The target was a DUF306 domain-containing protein from Halomonadaceae.

Target sequence: MTLLRIRQLFSLAALTLVLSACSSQPSPQVDGSDSSGGVSGPVVGKRWNLLLVGTDEKLSMPSTPWFQIDGSGKVSGSDGCNQLTGTVALGDSHRIEFSDLATTRRACPQSDDAQRVRDMLDDAYRYLIDHDRLVFFGPNSLVLGGFRLAK

Starting minibinder sequence: DDDDDAAEFIRLFFSKVEDVAKSGGKMTAAVLVPTPDGKYYRIRFYIEKDGKRRRKELQFLAPKRLQ

In silico complex, binder last:
Amino acid sequence: MTLLRIRQLFSLAALTLVLSACSSQPSPQVDGSDSSGGVSGPVVGKRWNLLLVGTDEKLSMPSTPWFQIDGSGKVSGSDGCNQLTGTVALGDSHRIEFSDLATTRRACPQSDDAQRVRDMLDDAYRYLIDHDRLVFFGPNSLVLGGFRLAK
Amino acid sequence: DDDDDAAEFIRLFFSKVEDVAKSGGKMTAAVLVPTPDGKYYRIRFYIEKDGKRRRKELQFLAPKRLQ
């Protein structure tokens, strides 16, 4: 029994059928006007102050790192040293993905810790949230850190 | 329901981080690991203190949206 027989039968039949059915009167509507352009949910519209990077409660930062996500999927905040901006996508099953994270460039003695904050956001894959607490996880379910809701 | 399970995880996790820190230790490498029956999650981590690492686990009901 060869593993190759399945690939040939499957690929030929599946491709031809799908292409013919694509006349699903594609709404020639603008593809950019999609629902993924906005975000909603308990993480959105609130300011989140850093509590943990990894599981470490002790960061010595000039100011507490924080972020906020608005309804358009824009991120604003601070990594403890510099202003932070970016975009976010929220998906099913508590998927979260930060993209295009950028900062101002002020000199800061705690730049290593500020980078750890940015890396945590950039690596975030899923989240759990309860009232005033938020935890991020990576793709392998590693705890990346946590936040507390600001007043 | 799922919100109650998330609340239990959040409470246990943050409480344990605080307890480890108060004991003079440091929690590292915390990972969610499902039980074989898929009914619960364990949080597995290490406690680092005085140059030693000890492995620990806590068990809680799995939030449905992590299954």
């Amino acid at each position: 029994m060869t593993l190759l027989r399945i690939r040939q039968l499957f690929s030929l039949a599946a491709l031809t059928l799908v292409l013919s059915a694509c006349s699903s009167q594609p709404s020639p509507q603008v593809d950019g006007s999609d629902s993924s352009g906005g975000v909603s949910g308990p993480v959105v519209g609130k300011r989140w102050n850093l509590l943990l990077v990894g599981t470490d409660e002790k960061l010595s930062m000039p100011s507490t790192p924080w972020f906020q996500i608005d309804g358009s999927g824009k991120v604003s905040g601070s990594d403890g040293c510099n202003q932070l901006t970016g975009t976010v996508a929220l998906g099913d099953s508590h998927r979260i993905e930060f993209s295009d994270l950028a900062t101002t460039r002020r000199a800061c003695p705690q730049s290593d810790d500020a980078q750890r904050v940015r890396d945590m956001l950039d690596d975030a894959y899923r989240y759990l949230i309860d009232h005033d607490r938020l935890v991020f996880f990576g793709p392998n379910s590693l705890v990346l850190g946590g936040f507390r809701l600001a007043k | 329901d799922d919100d109650d399970d998330a609340a239990e995880f959040i409470r246990l996790f943050f409480s344990k981080v605080e307890d480890v820190a108060k004991s003079g230790g440091k929690m590292t490498a915390a990972v969610l690991v499902p039980t074989p029956d898929g009914k619960y999650y364990r949080i597995r981590f290490y406690i680092e203190k005085d140059g030693k690492r000890r492995r620990k686990e806590l068990q809680f009901l799995a939030p449905k949206r992590l299954q």

All structures and outcomes described here were computed predictions, and none was confirmed by experiment.

The first trial made the change F13A in the binder's first helix, where the phenylalanine lay against target residues L52, T55, V135 and V143. The variant ranked far worse than the starting design, which remained the parent sequence. No binding pose could be assigned with confidence, probably because a methyl group could not cover the largely hydrophobic patch left by the ring.

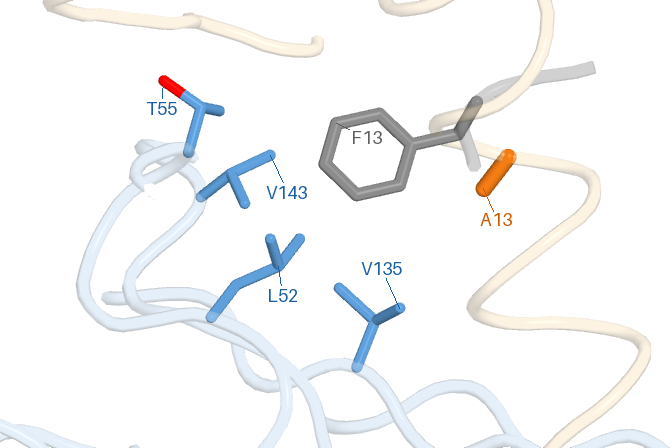
F13A laid onto the parent's pose, with the old side chain in gray, the new one in orange and target residues L52, T55, V135 and V143 in blue. In every panel, a dashed line is a polar contact in that particular model; the text counts only contacts that most of the models share.

In the binder's second strand, L32 touched target F137 and shared a backbone hydrogen bond with target S141. L32F was predicted to diminish binding sharply. The binder's placement became uncertain, which suggested that the larger, rigid ring did not fit while the backbones stayed paired.

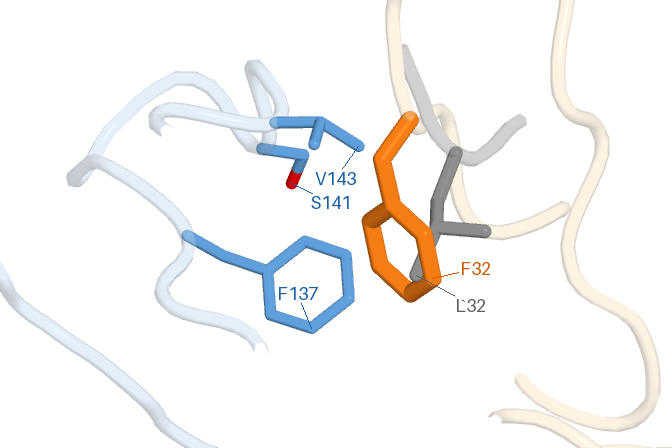
L32F with target residues F137, S141 and V143.

The next trial, F13L, put an aliphatic side chain in place of the ring that met target L52, T55, V135 and V143. This was a much poorer predicted binder, with no reliable pose. Hydrophobicity alone therefore seemed insufficient, and the size or flat shape of phenylalanine probably mattered.

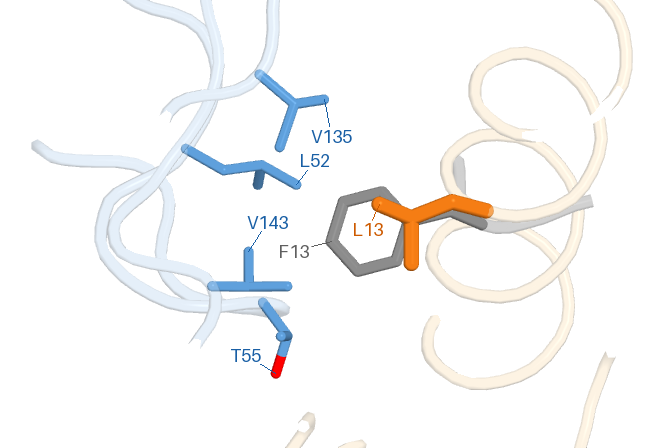
F13L with target residues L52, T55, V135 and V143.

One turn along the binder's helix, V17 rested on target L52. V17H ranked worse than the parent sequence, and the complex could not be modelled with confidence. A bulkier, more polar imidazole was presumably a poor partner for the target's leucine.

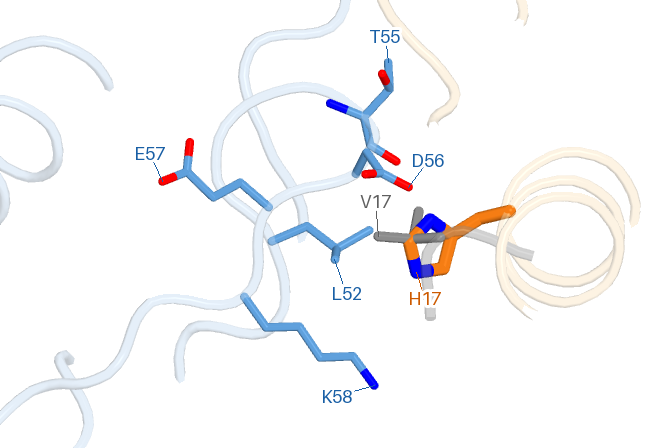
V17H beside target residues L52, T55, D56, E57 and K58.

A30D altered a binder loop residue that lay against target V143 and formed a backbone hydrogen bond with it. Predicted binding fell steeply, and no dependable pose emerged. A likely cause was the cost of burying a carboxylate beside a nonpolar side chain where the chains approached closely.

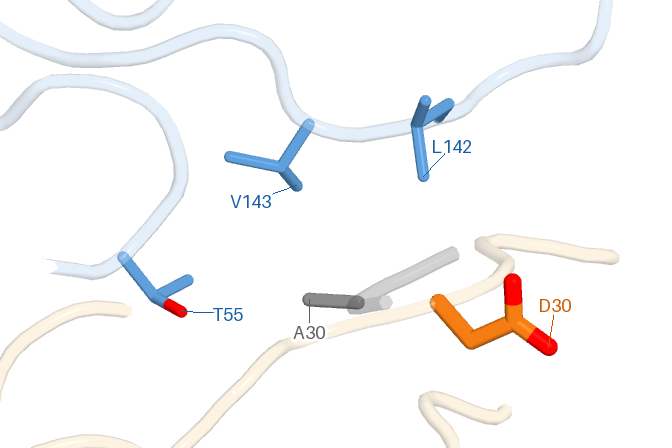
A30D laid onto the parent's pose, with target residues T55, L142 and V143.

In the second strand, binder V31 contacted S141 and L142 of a target loop. V31R ranked better and became the parent sequence. The arginine kept those contacts and added hydrogen bonds to target N140, including to its backbone. Its length and polar tip probably let it reach partners unavailable to valine.

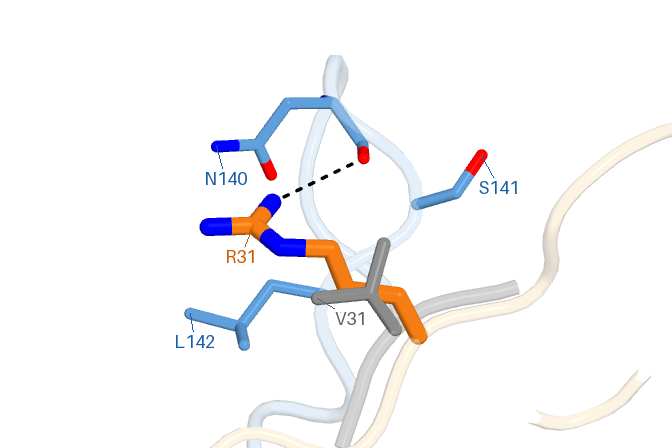
V31R with target residues N140, S141 and L142, the old binder laid onto the new pose.

In this new parent, A6 of the binder's first helix touched target L128. A6S gave a poorer predicted binder. The pose shifted, leaving the serine only grazing target D130, while binder F9 lost target V135 and F137, and binder F13 lost V135. A polar hydroxyl at this edge may have unsettled the helix on its hydrophobic seat.

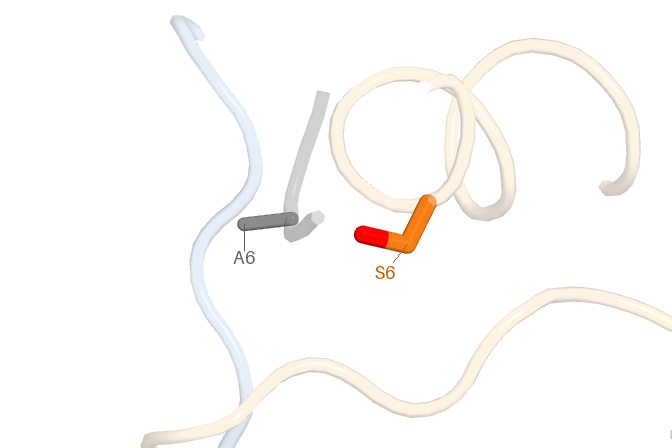
A6S, with the old binder laid onto the new pose and no target residue near enough to draw.

I43L changed a residue in the binder's third strand that had no consistent contact with the target. It was predicted to boost binding and was carried forward with V31R. The leucine merely brushed target V143, too little to explain the gain, although an effect on the binder's internal packing was possible.

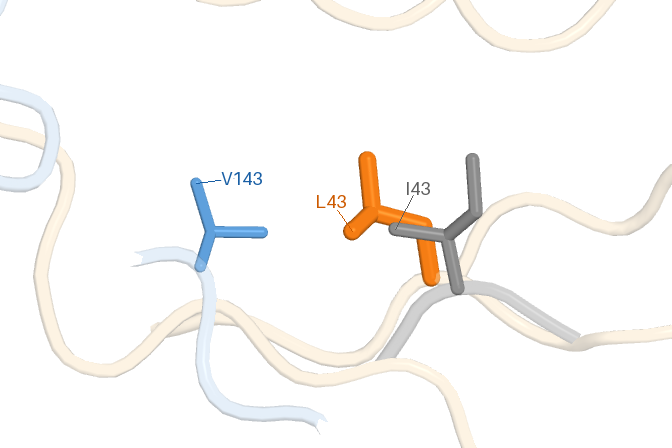
I43L with target residue V143.

In the binder's C-terminal loop, R65 lay against target H94. R65S ranked far better and joined V31R and I43L in the parent sequence. The serine still touched H94, and binder Q67 gained a backbone hydrogen bond to target S93. In the helix, I10 gained target I129 and lost V135, while A6 lost target L128. The smaller side chain may have allowed the tail to settle closer to the target.

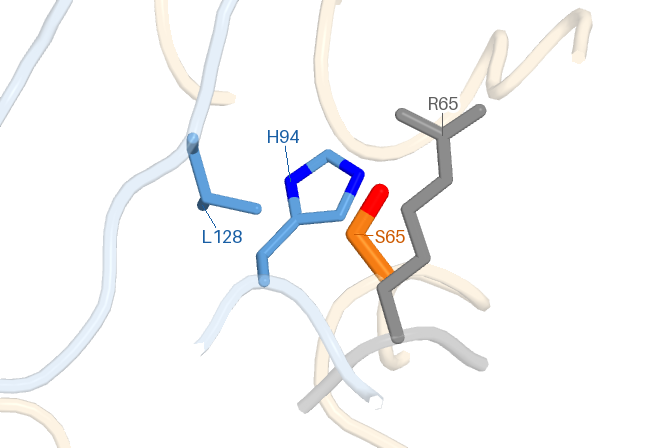
R65S with target residues H94 and L128.

F14L replaced a ring in the binder's first helix that contacted target L51, L52, R133 and V135. The result was a far poorer predicted binder. Leucine retained L51 and R133 but no longer reached L52 or V135, although binder A6 regained target L128. The full ring was apparently needed to bridge these target strands.

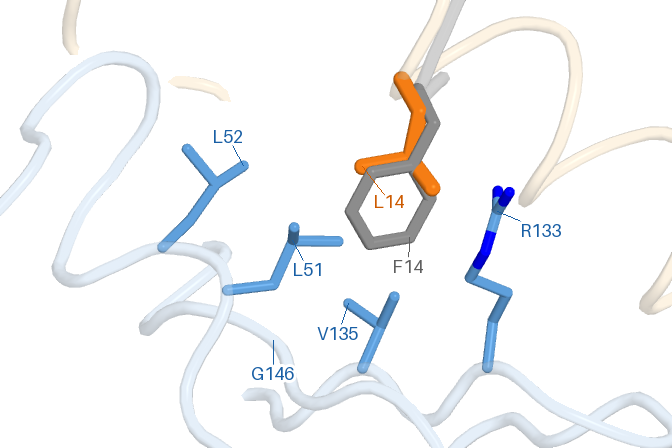
F14L among target residues L51, L52, R133, V135 and G146.

V17I enlarged a binder helix residue that, in the current parent sequence, touched target T55. Predicted binding was essentially unchanged, and the valine was kept. Isoleucine made the same contact, while binder F13 lost target L52, so the extra carbon appeared to offer no net benefit.

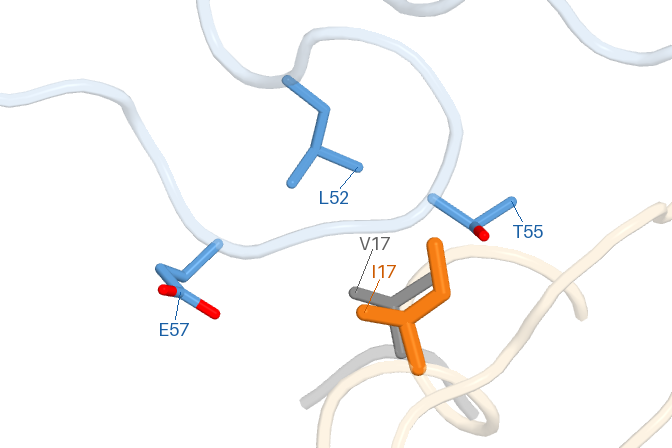
V17I with target residues L52, T55 and E57.

A30V introduced a branched side chain where the binder's alanine touched target V143 and paired with its backbone. It ranked worse. Both interactions survived, while binder A6 gained target L128 and binder I10 exchanged target I129 for V135. These contacts did not clearly explain the loss, but together with A30D the result suggested little room for anything larger than alanine.

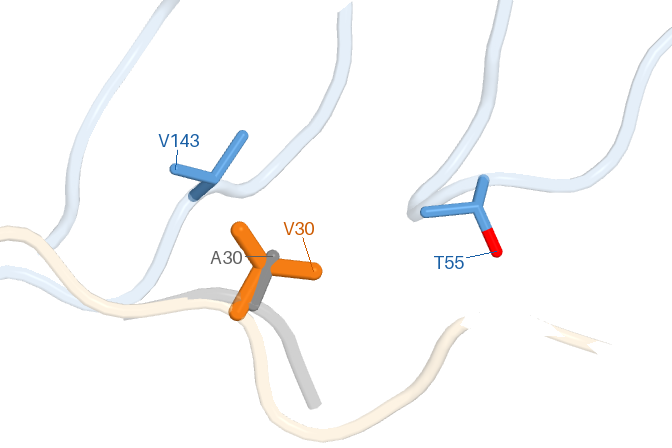
A30V with target residues T55 and V143.

F13I placed a β-branched residue at the helix position facing target L52, T55, V135 and V143. The change was predicted to diminish binding greatly. Isoleucine held no stable contact with the target, and in the binder's tail P63 and S65 lost target L128 and H94, respectively. Binder A7 gained target D130, and I10 moved from target I129 to V135. As with leucine, an aliphatic group seemed unable to fill the ring's place.

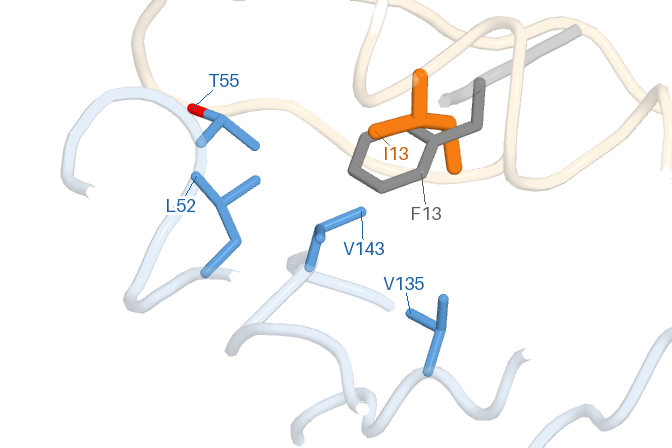
F13I with target residues L52, T55, V135 and V143.

Binder I10, also in the first helix, lay across target L128, I129, D130 and R133. I10P ranked far below the parent sequence. Proline kept these contacts and added target V135, and binder F14 gained target G146, but binder L66 and Q67 lost their backbone hydrogen bonds to target R126 and S93. Proline lacks an amide hydrogen and may have strained the helix, with effects reaching the tail.

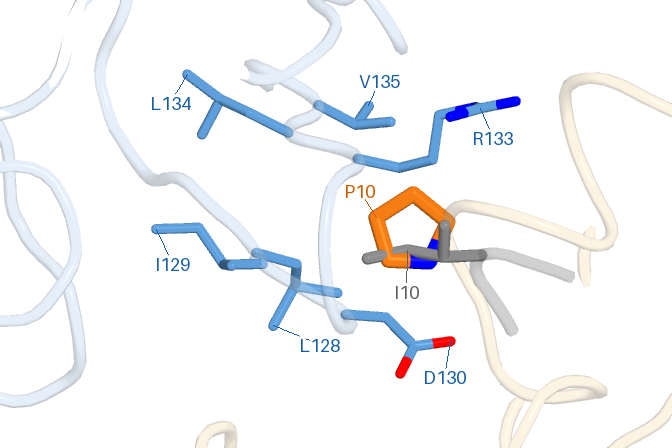
I10P among target residues L128, I129, D130, R133, L134 and V135.

With F13D, an acidic side chain replaced the binder's ring against target L52, T55, V135 and V143. The variant was a much poorer predicted binder and could not be placed reliably. Aspartate probably combined the loss of aromatic packing, common to every replacement here, with the penalty of a charge on a mostly nonpolar surface.

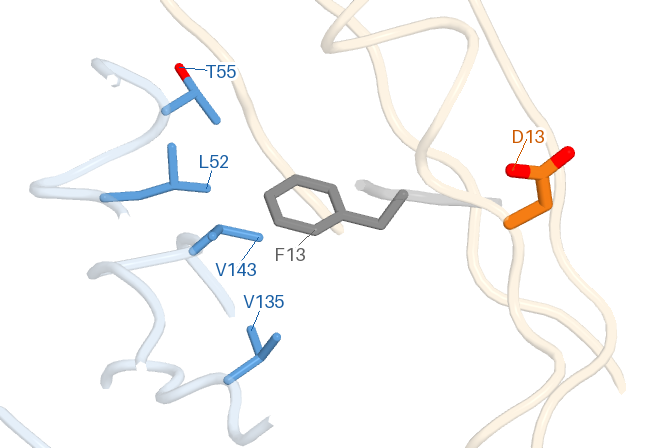
F13D laid onto the parent's pose, with target residues L52, T55, V135 and V143.

The binder's terminal residue, Q67, formed a backbone hydrogen bond to target S93. Q67T ranked about level with the parent sequence and was not adopted. Threonine preserved the bond, consistent with an interaction that depended little on the side chain.

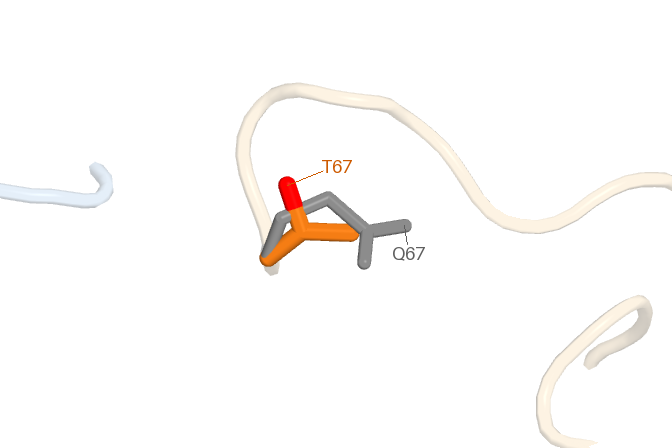
Q67T, with no target residue near enough to draw.

L66N changed the neighbouring binder residue, which lay against target R126 and L128 and made a backbone hydrogen bond to R126. Predicted binding was strongly diminished. Asparagine found no lasting contact and the pose shifted. Binder P63, S65 and Q67 lost target L128, H94 and S93, respectively, although binder A7 gained target D130 and I10 gained V135. The leucine had probably served as a hydrophobic anchor for the whole tail.

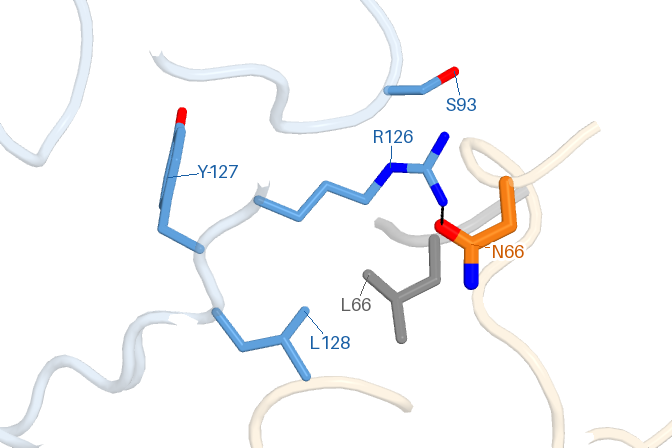
L66N with target residues S93, R126, Y127 and L128.

The best design of the series thus carried V31R, I43L and R65S. It ranked far better than the starting design, and its interface was predicted with confidence.

Final sequence: DDDDDAAEFIRLFFSKVEDVAKSGGKMTAARLVPTPDGKYYRLRFYIEKDGKRRRKELQFLAPKSLQ

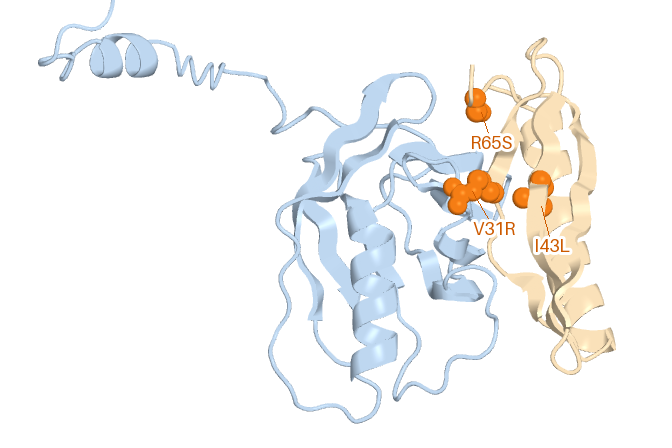
The final complex, with the target in pale blue, the binder in pale orange and side chains that differ from the start as orange spheres.

Overall, the predictions favored a binder that presented a hydrophobic helix face to the target's strands. Phenylalanine was preferred at binder positions 13 and 14, over target L52 and V135, with F9 and I10 covering the region around target L128 and a modest aliphatic residue, valine or isoleucine, at position 17. Along the target loop from N140 to V143, they favored backbone pairing through a small A30 and through L32, with arginine at position 31 to donate hydrogen bonds to target N140. Leucine was preferred to isoleucine at binder position 43, for unclear reasons.

In the binder's tail, the predictions favored a small serine at position 65 beside target H94 and a leucine at 66 against target R126 and L128, while position 67 accepted glutamine or threonine. They disfavored removing the rings at binder positions 13 and 14, enlarging positions 30 or 32, placing proline at 10, and introducing polar or charged side chains at 6, 13, 17, 30 or 66.